Designing a minibinder against a Streptomyces DUF3558 domain

The binder covers a patch of strands and loops with a hydrophobic middle, acidic residues on one side and arginines on the other. The target is a DUF3558 domain-containing protein from Streptomyces sp. CB03238, possibly one domain of it. All structures and binding outcomes here come from computation, not experiment.

Target sequence: MDSLCRLSKPLTLTIAGMTLLTVVSCDTSSPEVPASMCGTRIEPGLSRPLLEPLGEFDEFNRLDPEHPKTAPCVVSVDGDPALRFRLAFHSESPDLMKWANESSIVGLTNPSVIDLGFEASVVGNEGAIATEACRTAEGDRLTLSVVAPRVPPAKENLRPAIEKFMKAYMNNTIAMLGCGGTKR

Starting binder: QREEELRRFFRRKFRAFIRAARERGGVDREARRAFSREVFRRAIDDGNDYFFDEMSGFMAELRRLQ

Folding the sequences together gives this model.
Amino acid sequence: MDSLCRLSKPLTLTIAGMTLLTVVSCDTSSPEVPASMCGTRIEPGLSRPLLEPLGEFDEFNRLDPEHPKTAPCVVSVDGDPALRFRLAFHSESPDLMKWANESSIVGLTNPSVIDLGFEASVVGNEGAIATEACRTAEGDRLTLSVVAPRVPPAKENLRPAIEKFMKAYMNNTIAMLGCGGTKR
Amino acid sequence: QREEELRRFFRRKFRAFIRAARERGGVDREARRAFSREVFRRAIDDGNDYFFDEMSGFMAELRRLQ
């Protein structure tokens, strides 16, 4: 049971009669959509539309335990960046539409203001940016950007999925960071 | 300086990877994963957030070589 997948050598001639169809059978499963990305829990059903086609996931998180608010982070599928996250802490409210139109890092195609329940949010064809009040040692506001580089910039049909993803992911990130906690 | 060393490291690795991909007529999945891990691990180890952002952008461009 636990050993079937580690049969090492006579792989070709022993398929008949003993083993089933797929030789890698016992642990051959579809790649699972991560339930957590870049330190934030997220329902797999919300992530899946942005991560397809699926494959082997890797995460590259610039996490620093002594400075836990450090981003960026990239989730890749088969070595291809599928989601790029960036956290930034500010004292002042950023102009998200200006970032979406002008930034080479977090810029979006066809950006528009949308209400996701945060201080500000912008959605484009391939990503979103949101800002919310979040008092920490690093500042009074948190801005999170999410870009899905595999979404073609002209493809508008994923905007609803991006909105749902950002609403949940930003809320979960805020909860994880404990925004609205102690003043310094 | 560390940032300049990171850029030289990336340029060297990227050129070699692109050359191999063009000889092969494309980028195979395993090679892309290996390259991605090597580059991002180096950026993480050296602790340069700006370089990390640059690497994510360059890696996104790689899919256009297929």
């Amino acid at each position: 049971m636990d050993s079937l997948c580690r049969l090492s050598k006579p792989l070709t001639l022993t398929i008949a009669g003993m083993t089933l169809l797929t030789v890698v059978s016992c642990d051959t499963s579809s790649p699972e959509v991560p339930a957590s990305m870049c330190g934030t829990r997220i329902e797999p059903g919300l992530s899946r539309p942005l991560l397809e086609p699926l494959g082997e996931f890797d995460e590259f998180n610039r996490l620093d335990p002594e400075h836990p608010k450090t981003a960026p982070c990239v989730v890749s599928v088969d070595g291809d960046p599928a989601l790029r996250f960036r956290l930034a802490f500010h004292s002042e409210s950023p102009d998200l539409m200006k970032w979406a139109n002008e930034s080479s890092i977090v810029g979006l195609t066809n950006p528009s203001v949308i209400d996701l329940g945060f201080e500000a949010s912008v959605v484009g064809n391939e990503g979103a940016i949101a800002t919310e009040a979040c008092r920490t040692a690093e500042g009074d506001r948190l801005t999170l950007s999410v870009v899905a580089p595999r979404v073609p910039p002209a493809k508008e049909n994923l905007r609803p999925a991006i909105e749902k993803f950002m609403k949940a992911y930003m809320n979960n990130t805020i909860a994880m960071l404990g925004c609205g906690g102690t003043k310094r | 300086q560390r940032e300049e060393e990171l850029r030289r490291f990336f340029r060297r690795k990227f050129r070699a990877f692109i050359r191999a991909a063009r000889e092969r007529g494309g980028v195979d999945r395993e090679a892309r994963r290996a390259f991605s891990r090597e580059v991002f691990r180096r950026a993480i180890d050296d602790g340069n957030d700006y370089f990390f952002d640059e690497m994510s952008g360059f890696m996104a461009e790689l899919r256009r070589l297929q």

The 66-residue binder meets the target mainly through its second and third helices. Each candidate makes one or more replacements in the baseline, the best binder so far, and is compared with it.

1. I44M ranks worse. The binder's I44, in helix 2, rests against the target's F60, and with methionine the model cannot place the binder reliably. A compact, branched side chain may suit this ring better than a long, flexible one.

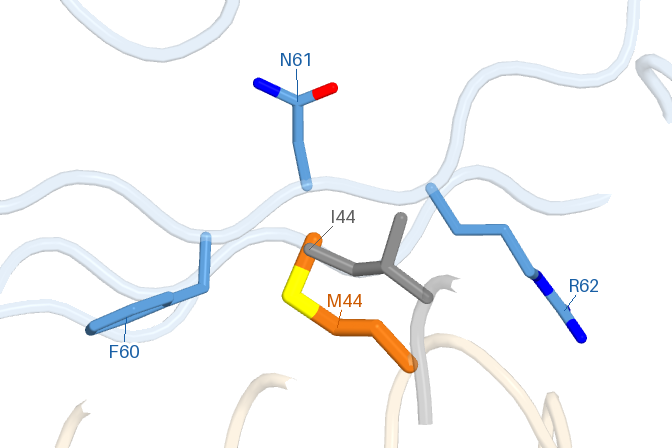
I44M near target F60, N61 and R62, with the old side chain gray, the new one orange and target residues blue. The close-ups each come from a single predicted structure, whose polar contacts are dashed; some don't hold up in repeat predictions, and the text doesn't count them.

2. R32Y+F40Y+A60I leaves predicted binding about level. In helix 2, Y32 keeps arginine's contacts with target G79 and D80 and adds a hydrogen bond to D80, while Y40 lies against target F60 and V74 as phenylalanine does. In helix 3, I60 reaches target P81 and P149, where alanine has no steady contact. Benefits and costs may cancel, and the baseline stays.

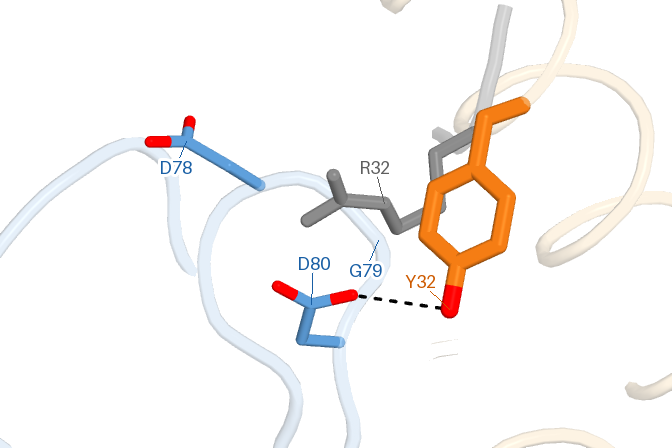
R32Y beside target D78, G79 and D80.

3. E30A+R32K+S36A gives a predicted gain. K32 stays against target G79 and forms a salt bridge with D80, which arginine only touches. A36 just grazes target F60 and G79, where serine sits against G79, and position 30 has no steady contact either way. The salt bridge and the removal of a negative charge near an acidic surface could both help, but neither is isolated. All three replacements enter the baseline.

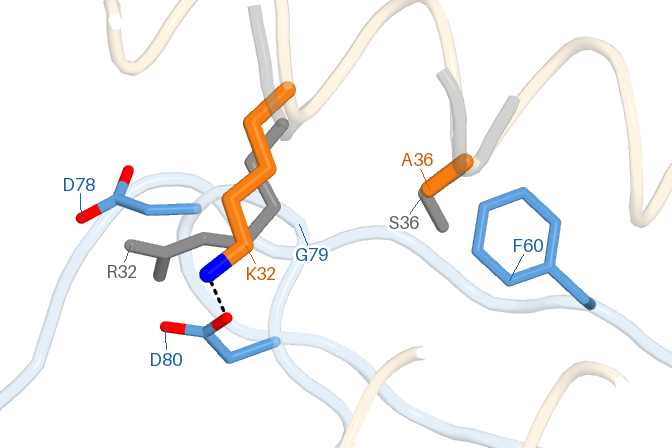
R32K and S36A with target F60, D78, G79 and D80.

4. With D53Q, predicted binding is much weaker. The binder's D53, in helix 3, forms a salt bridge with target R86 and touches I105; the variant has no dependable pose. Glutamine can hydrogen-bond but is neutral and longer, which suggests that a short acidic side chain matters here.

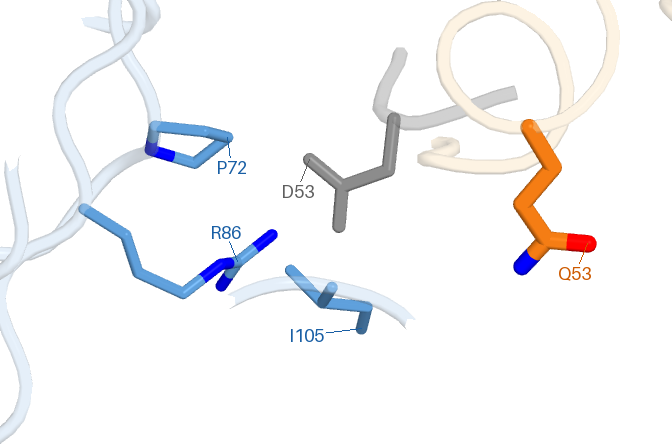
D53Q laid onto the earlier design's pose, near target P72, R86 and I105.

5. R29K is a better predicted binder and becomes the baseline. Lysine and arginine at this helix 2 position both lie against target D78 and form a salt bridge with it. The contacts do not explain the improvement.

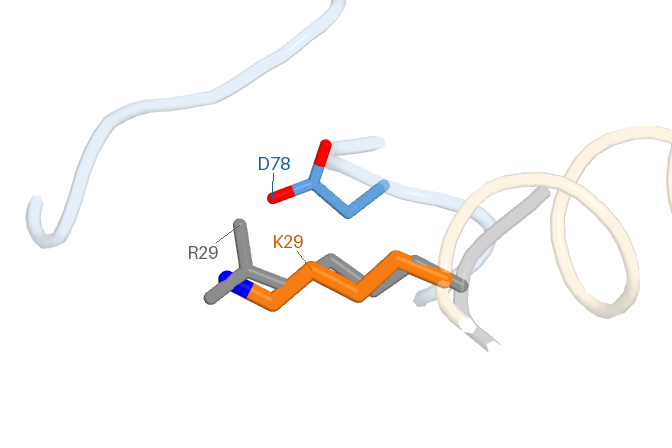
R29K beside target D78.

6. F40Y on its own brings a large predicted loss. Y40 keeps the contact with target F60 and also touches V74, while the binder's R33 loses contact with target G79. A hydroxyl may be costly in this hydrophobic spot, but the contacts show no clear cause. Candidate 2 tolerates the same tyrosine, so its effect seems to depend on the surrounding sequence.

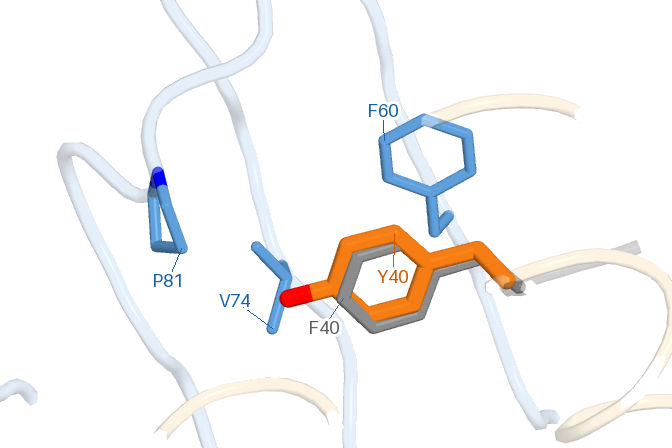
F40Y with target F60, V74 and P81.

7. K32Y+R33H+A36Y is far less likely to bind, by the model, which finds no convincing placement for it. In the baseline, K32 pairs with target D80, and R33 pairs with target E56 and D58 and hydrogen-bonds to the backbone of F57. The variant removes both positive charges and puts a large ring where A36 sits against target G79. Since candidate 2 tolerates Y32, the other two replacements are the likelier causes.

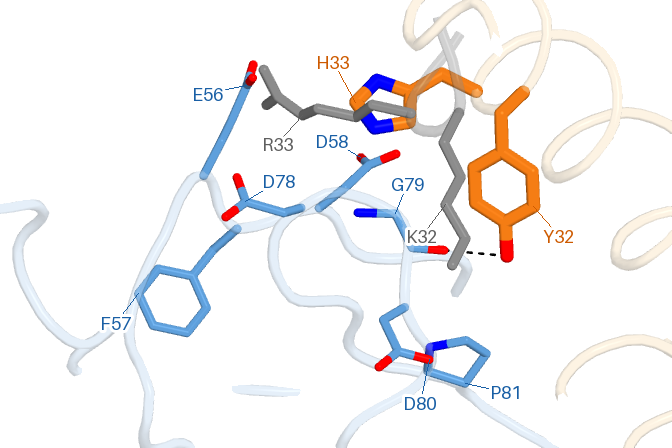
R33H and K32Y with target E56, F57, D58, D78, G79, D80 and P81.

8. A36D ranks far worse, and the binder's position becomes uncertain. A36 sits against target G79, between the acidic D78 and D80. Aspartate probably brings both repulsion and crowding to a site that accommodates small, neutral serine and alanine.

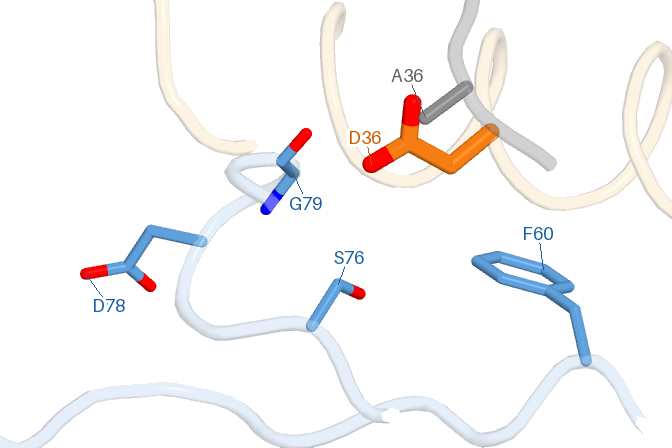
A36D laid onto the earlier design's pose, near target F60, S76, D78 and G79.

9. D49F is a much poorer predicted binder. The binder's D49, early in helix 3, forms a salt bridge with target R62 and touches P72. Phenylalanine lies against R62, T70 and P72 but cannot pair with the charge, and the binder's G47 and F52 also lose their contacts with R62. The aspartate may hold that arginine in place for its neighbours.

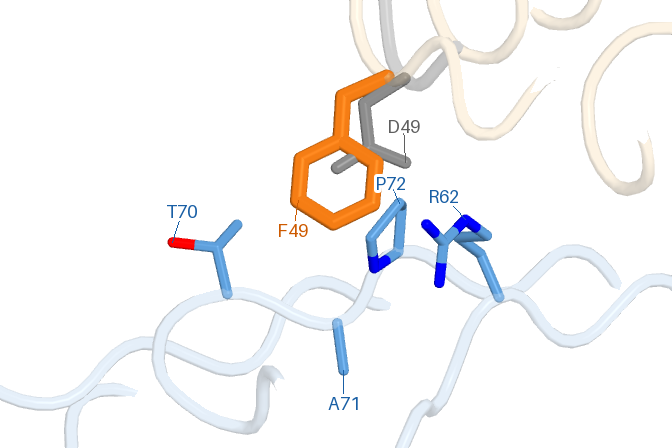
D49F with target R62, T70, A71 and P72.

10. S56T strengthens predicted binding and is carried forward. Serine at this helix 3 position only brushes target V74, P81 and R84, whereas threonine settles against V74 and P81. Its extra methyl group plausibly fills a small hydrophobic gap. The gain comes despite the loss of the backbone hydrogen bond from the binder's G47 to target R62.

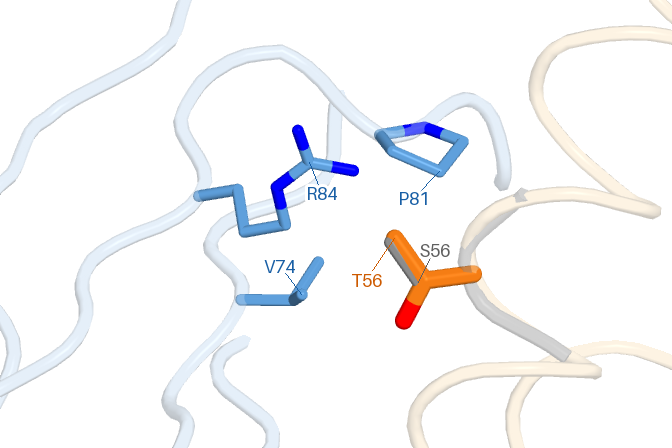
S56T with target V74, P81 and R84.

11. E23A+M55V+G57N ranks better, and all three join the baseline. N57, in helix 3, hydrogen-bonds to target R84, where glycine has no steady contact. Positions 23 and 55 have no steady target contact before or after. The binder's A36 shifts from target G79 to F60, F40 gains contact with V74, and G47 regains its bond to R62. The new hydrogen bond may contribute, as may a steadier helix without glycine, but the credit cannot be divided.

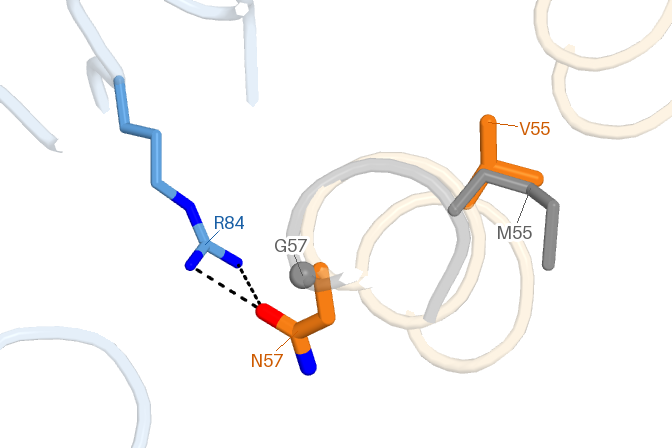
G57N and M55V, shown with target R84.

12. For K29N+F52M+R63W, the predicted loss is large. N29 trades the salt bridge with target D78 for a hydrogen bond. The binder's F52, in helix 3, spans target F60, R62, P72, C73 and V74, while methionine reaches only F60 and R62. W63 still touches target D80 and removes a positive charge near R150, but any relief is outweighed. The reduced coverage at position 52 is a plausible cause, though not isolated.

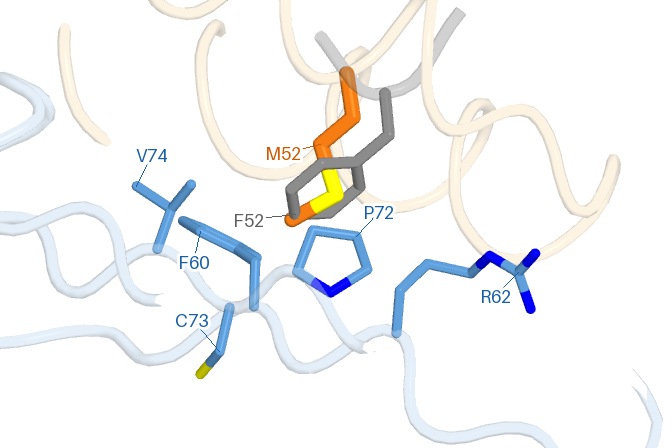
F52M with target F60, R62, P72, C73 and V74.

13. F52A makes predicted binding far weaker. Alanine keeps only a faint contact with target P72, and the binder shifts: its A36 leaves target F60, D49 loses a hydrogen bond to T70, and T56 leaves V74. This single replacement suggests that the ring both covers the hydrophobic middle and sets the position of the helices.

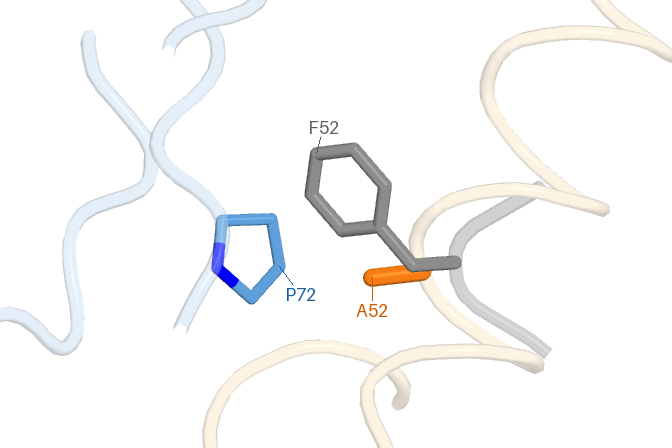
F52A near target P72, with the old binder laid onto the new pose.

14. F40Y+A60I+L65A ranks about the same, so the baseline is kept. Y40 retains target F60 and V74, I60 extends alanine's contact with target P81 to P149, and position 65 has no steady contact. Both level candidates containing F40Y also contain A60I. Isoleucine may therefore offset a cost of the tyrosine, although it is never tried alone.

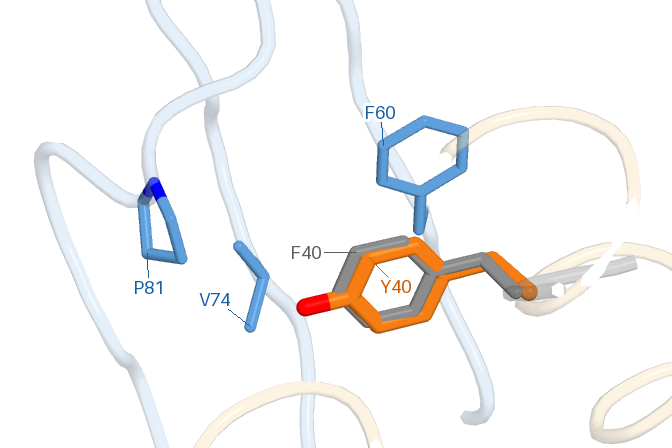
F40Y beside target F60, V74 and P81.

15. R33Q+N48Q+F52M is much less likely to bind, by the model. Q33 hydrogen-bonds to target E56 but gives up the salt bridge with D58. M52 touches target F60, R62 and P72 and misses C73 and V74, as it does in candidate 12. Loop position 48 only skims target R62 with either amide. Lost charge and thinner hydrophobic coverage could each account for the result.

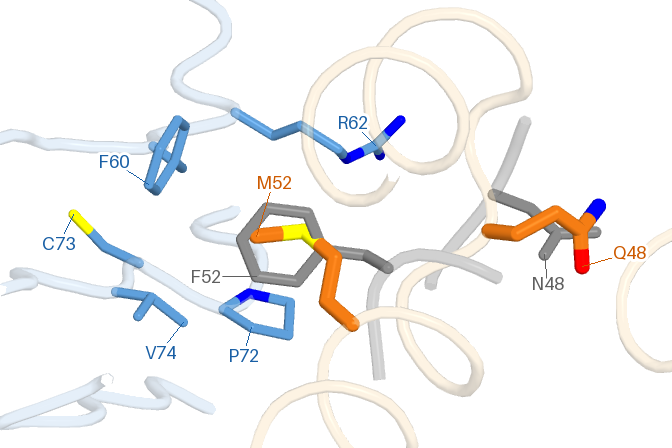
F52M and N48Q with target F60, R62, P72, C73 and V74.

16. K32L+R37A+Q66R ranks far worse and yields no trustworthy pose. It removes the salt bridges from the binder's K32 to target D80 and from R37 to target D58, along with R37's contact with F60. The terminal Q66 hardly reaches target D80, and an arginine there evidently does not make up for the losses in helix 2.

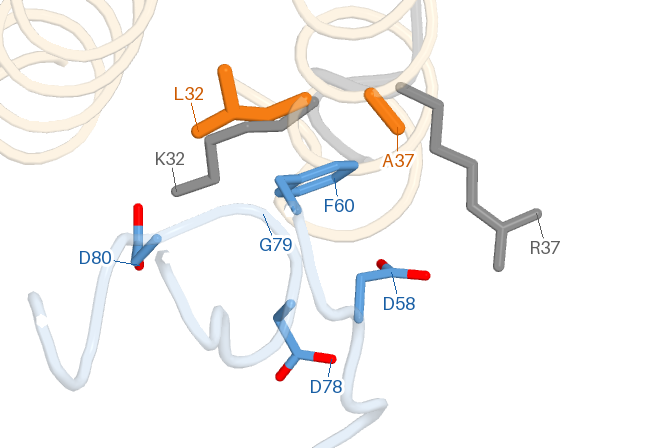
K32L and R37A laid onto the earlier design's pose, near target D58, F60, D78, G79 and D80.

17. K32E+R33Q+A43S produces a large predicted loss, with no reliable binding arrangement. A negative charge replaces the lysine paired with target D80, and a neutral amide replaces the arginine paired with target D58. A43 makes only glancing contact with target R62, so poorer charge matching is the likelier explanation.

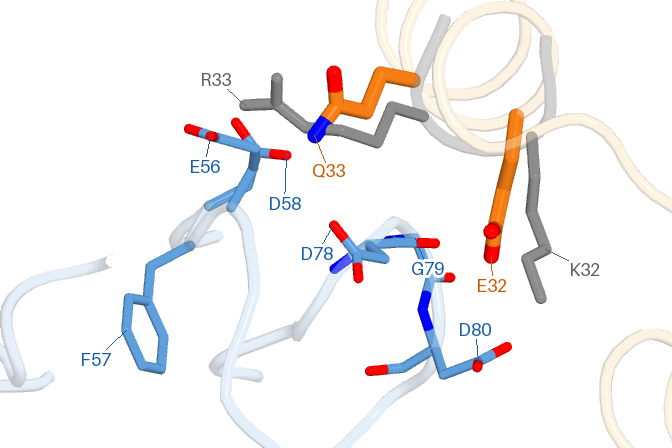
R33Q and K32E laid onto the earlier design's pose, near target E56, F57, D58, D78, G79 and D80.

18. R33H+F40L+R63Q is a far poorer predicted binder, which the model cannot position with confidence. The baseline's R33 pairs with target D58, F40 covers target F60 and V74, and R63 touches target D80 and R150. Histidine is shorter and mostly neutral, leucine is smaller than the ring, and glutamine is uncharged. Every candidate that replaces R33 ranks far worse, but each carries other replacements too.

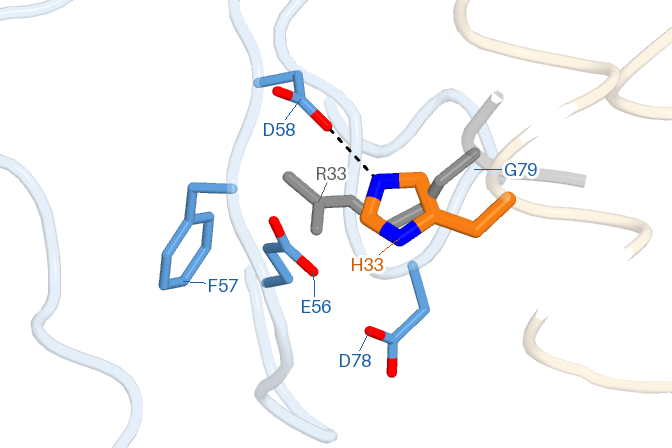
R33H with target E56, F57, D58, D78 and G79.

Candidate 11 is the best overall. It carries E23A+R29K+E30A+R32K+S36A+M55V+S56T+G57N, ranks far better than the starting binder and has a confidently predicted interface.

Final binder: QREEELRRFFRRKFRAFIRAARARGGVDKAAKRAFAREVFRRAIDDGNDYFFDEVTNFMAELRRLQ

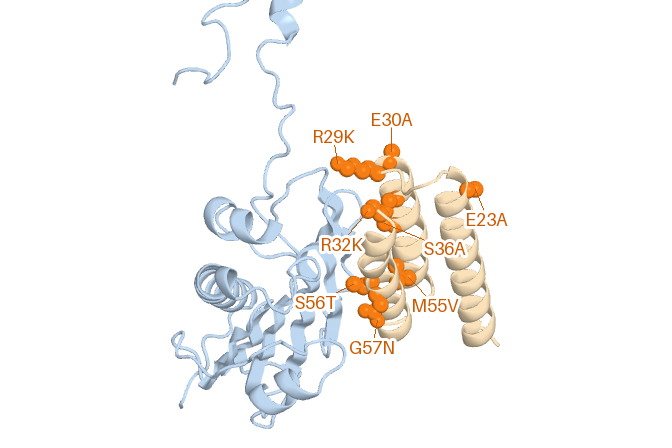
The final complex, with the target pale blue, the binder pale orange and side chains that differ from the start as orange spheres.

The predictions favor a hydrophobic centre with matching charges on either side. Over target F60, P72 and V74, they favor the binder's F52 ring, supported by F40 and I44. Threonine at binder position 56 fits against target V74 and P81, and position 36 does best small and neutral.

Toward the acidic side, the favored binder presents K29 to target D78, K32 to D80, and R33 and R37 to D58. The evidence for those two arginines comes only from combined replacements. Toward the basic side, it presents D49 to target R62 and D53 to R84 and R86, with N57 as a possible further aid at R84.

The predictions argue against shrinking binder F52, removing either aspartate's charge, making helix 2 less positive, or using methionine at 44. They also disfavor an acid at 36 and tyrosine alone at 40. The changes they reward keep the hydrophobic centre and charge pairs intact and make modest adjustments around them.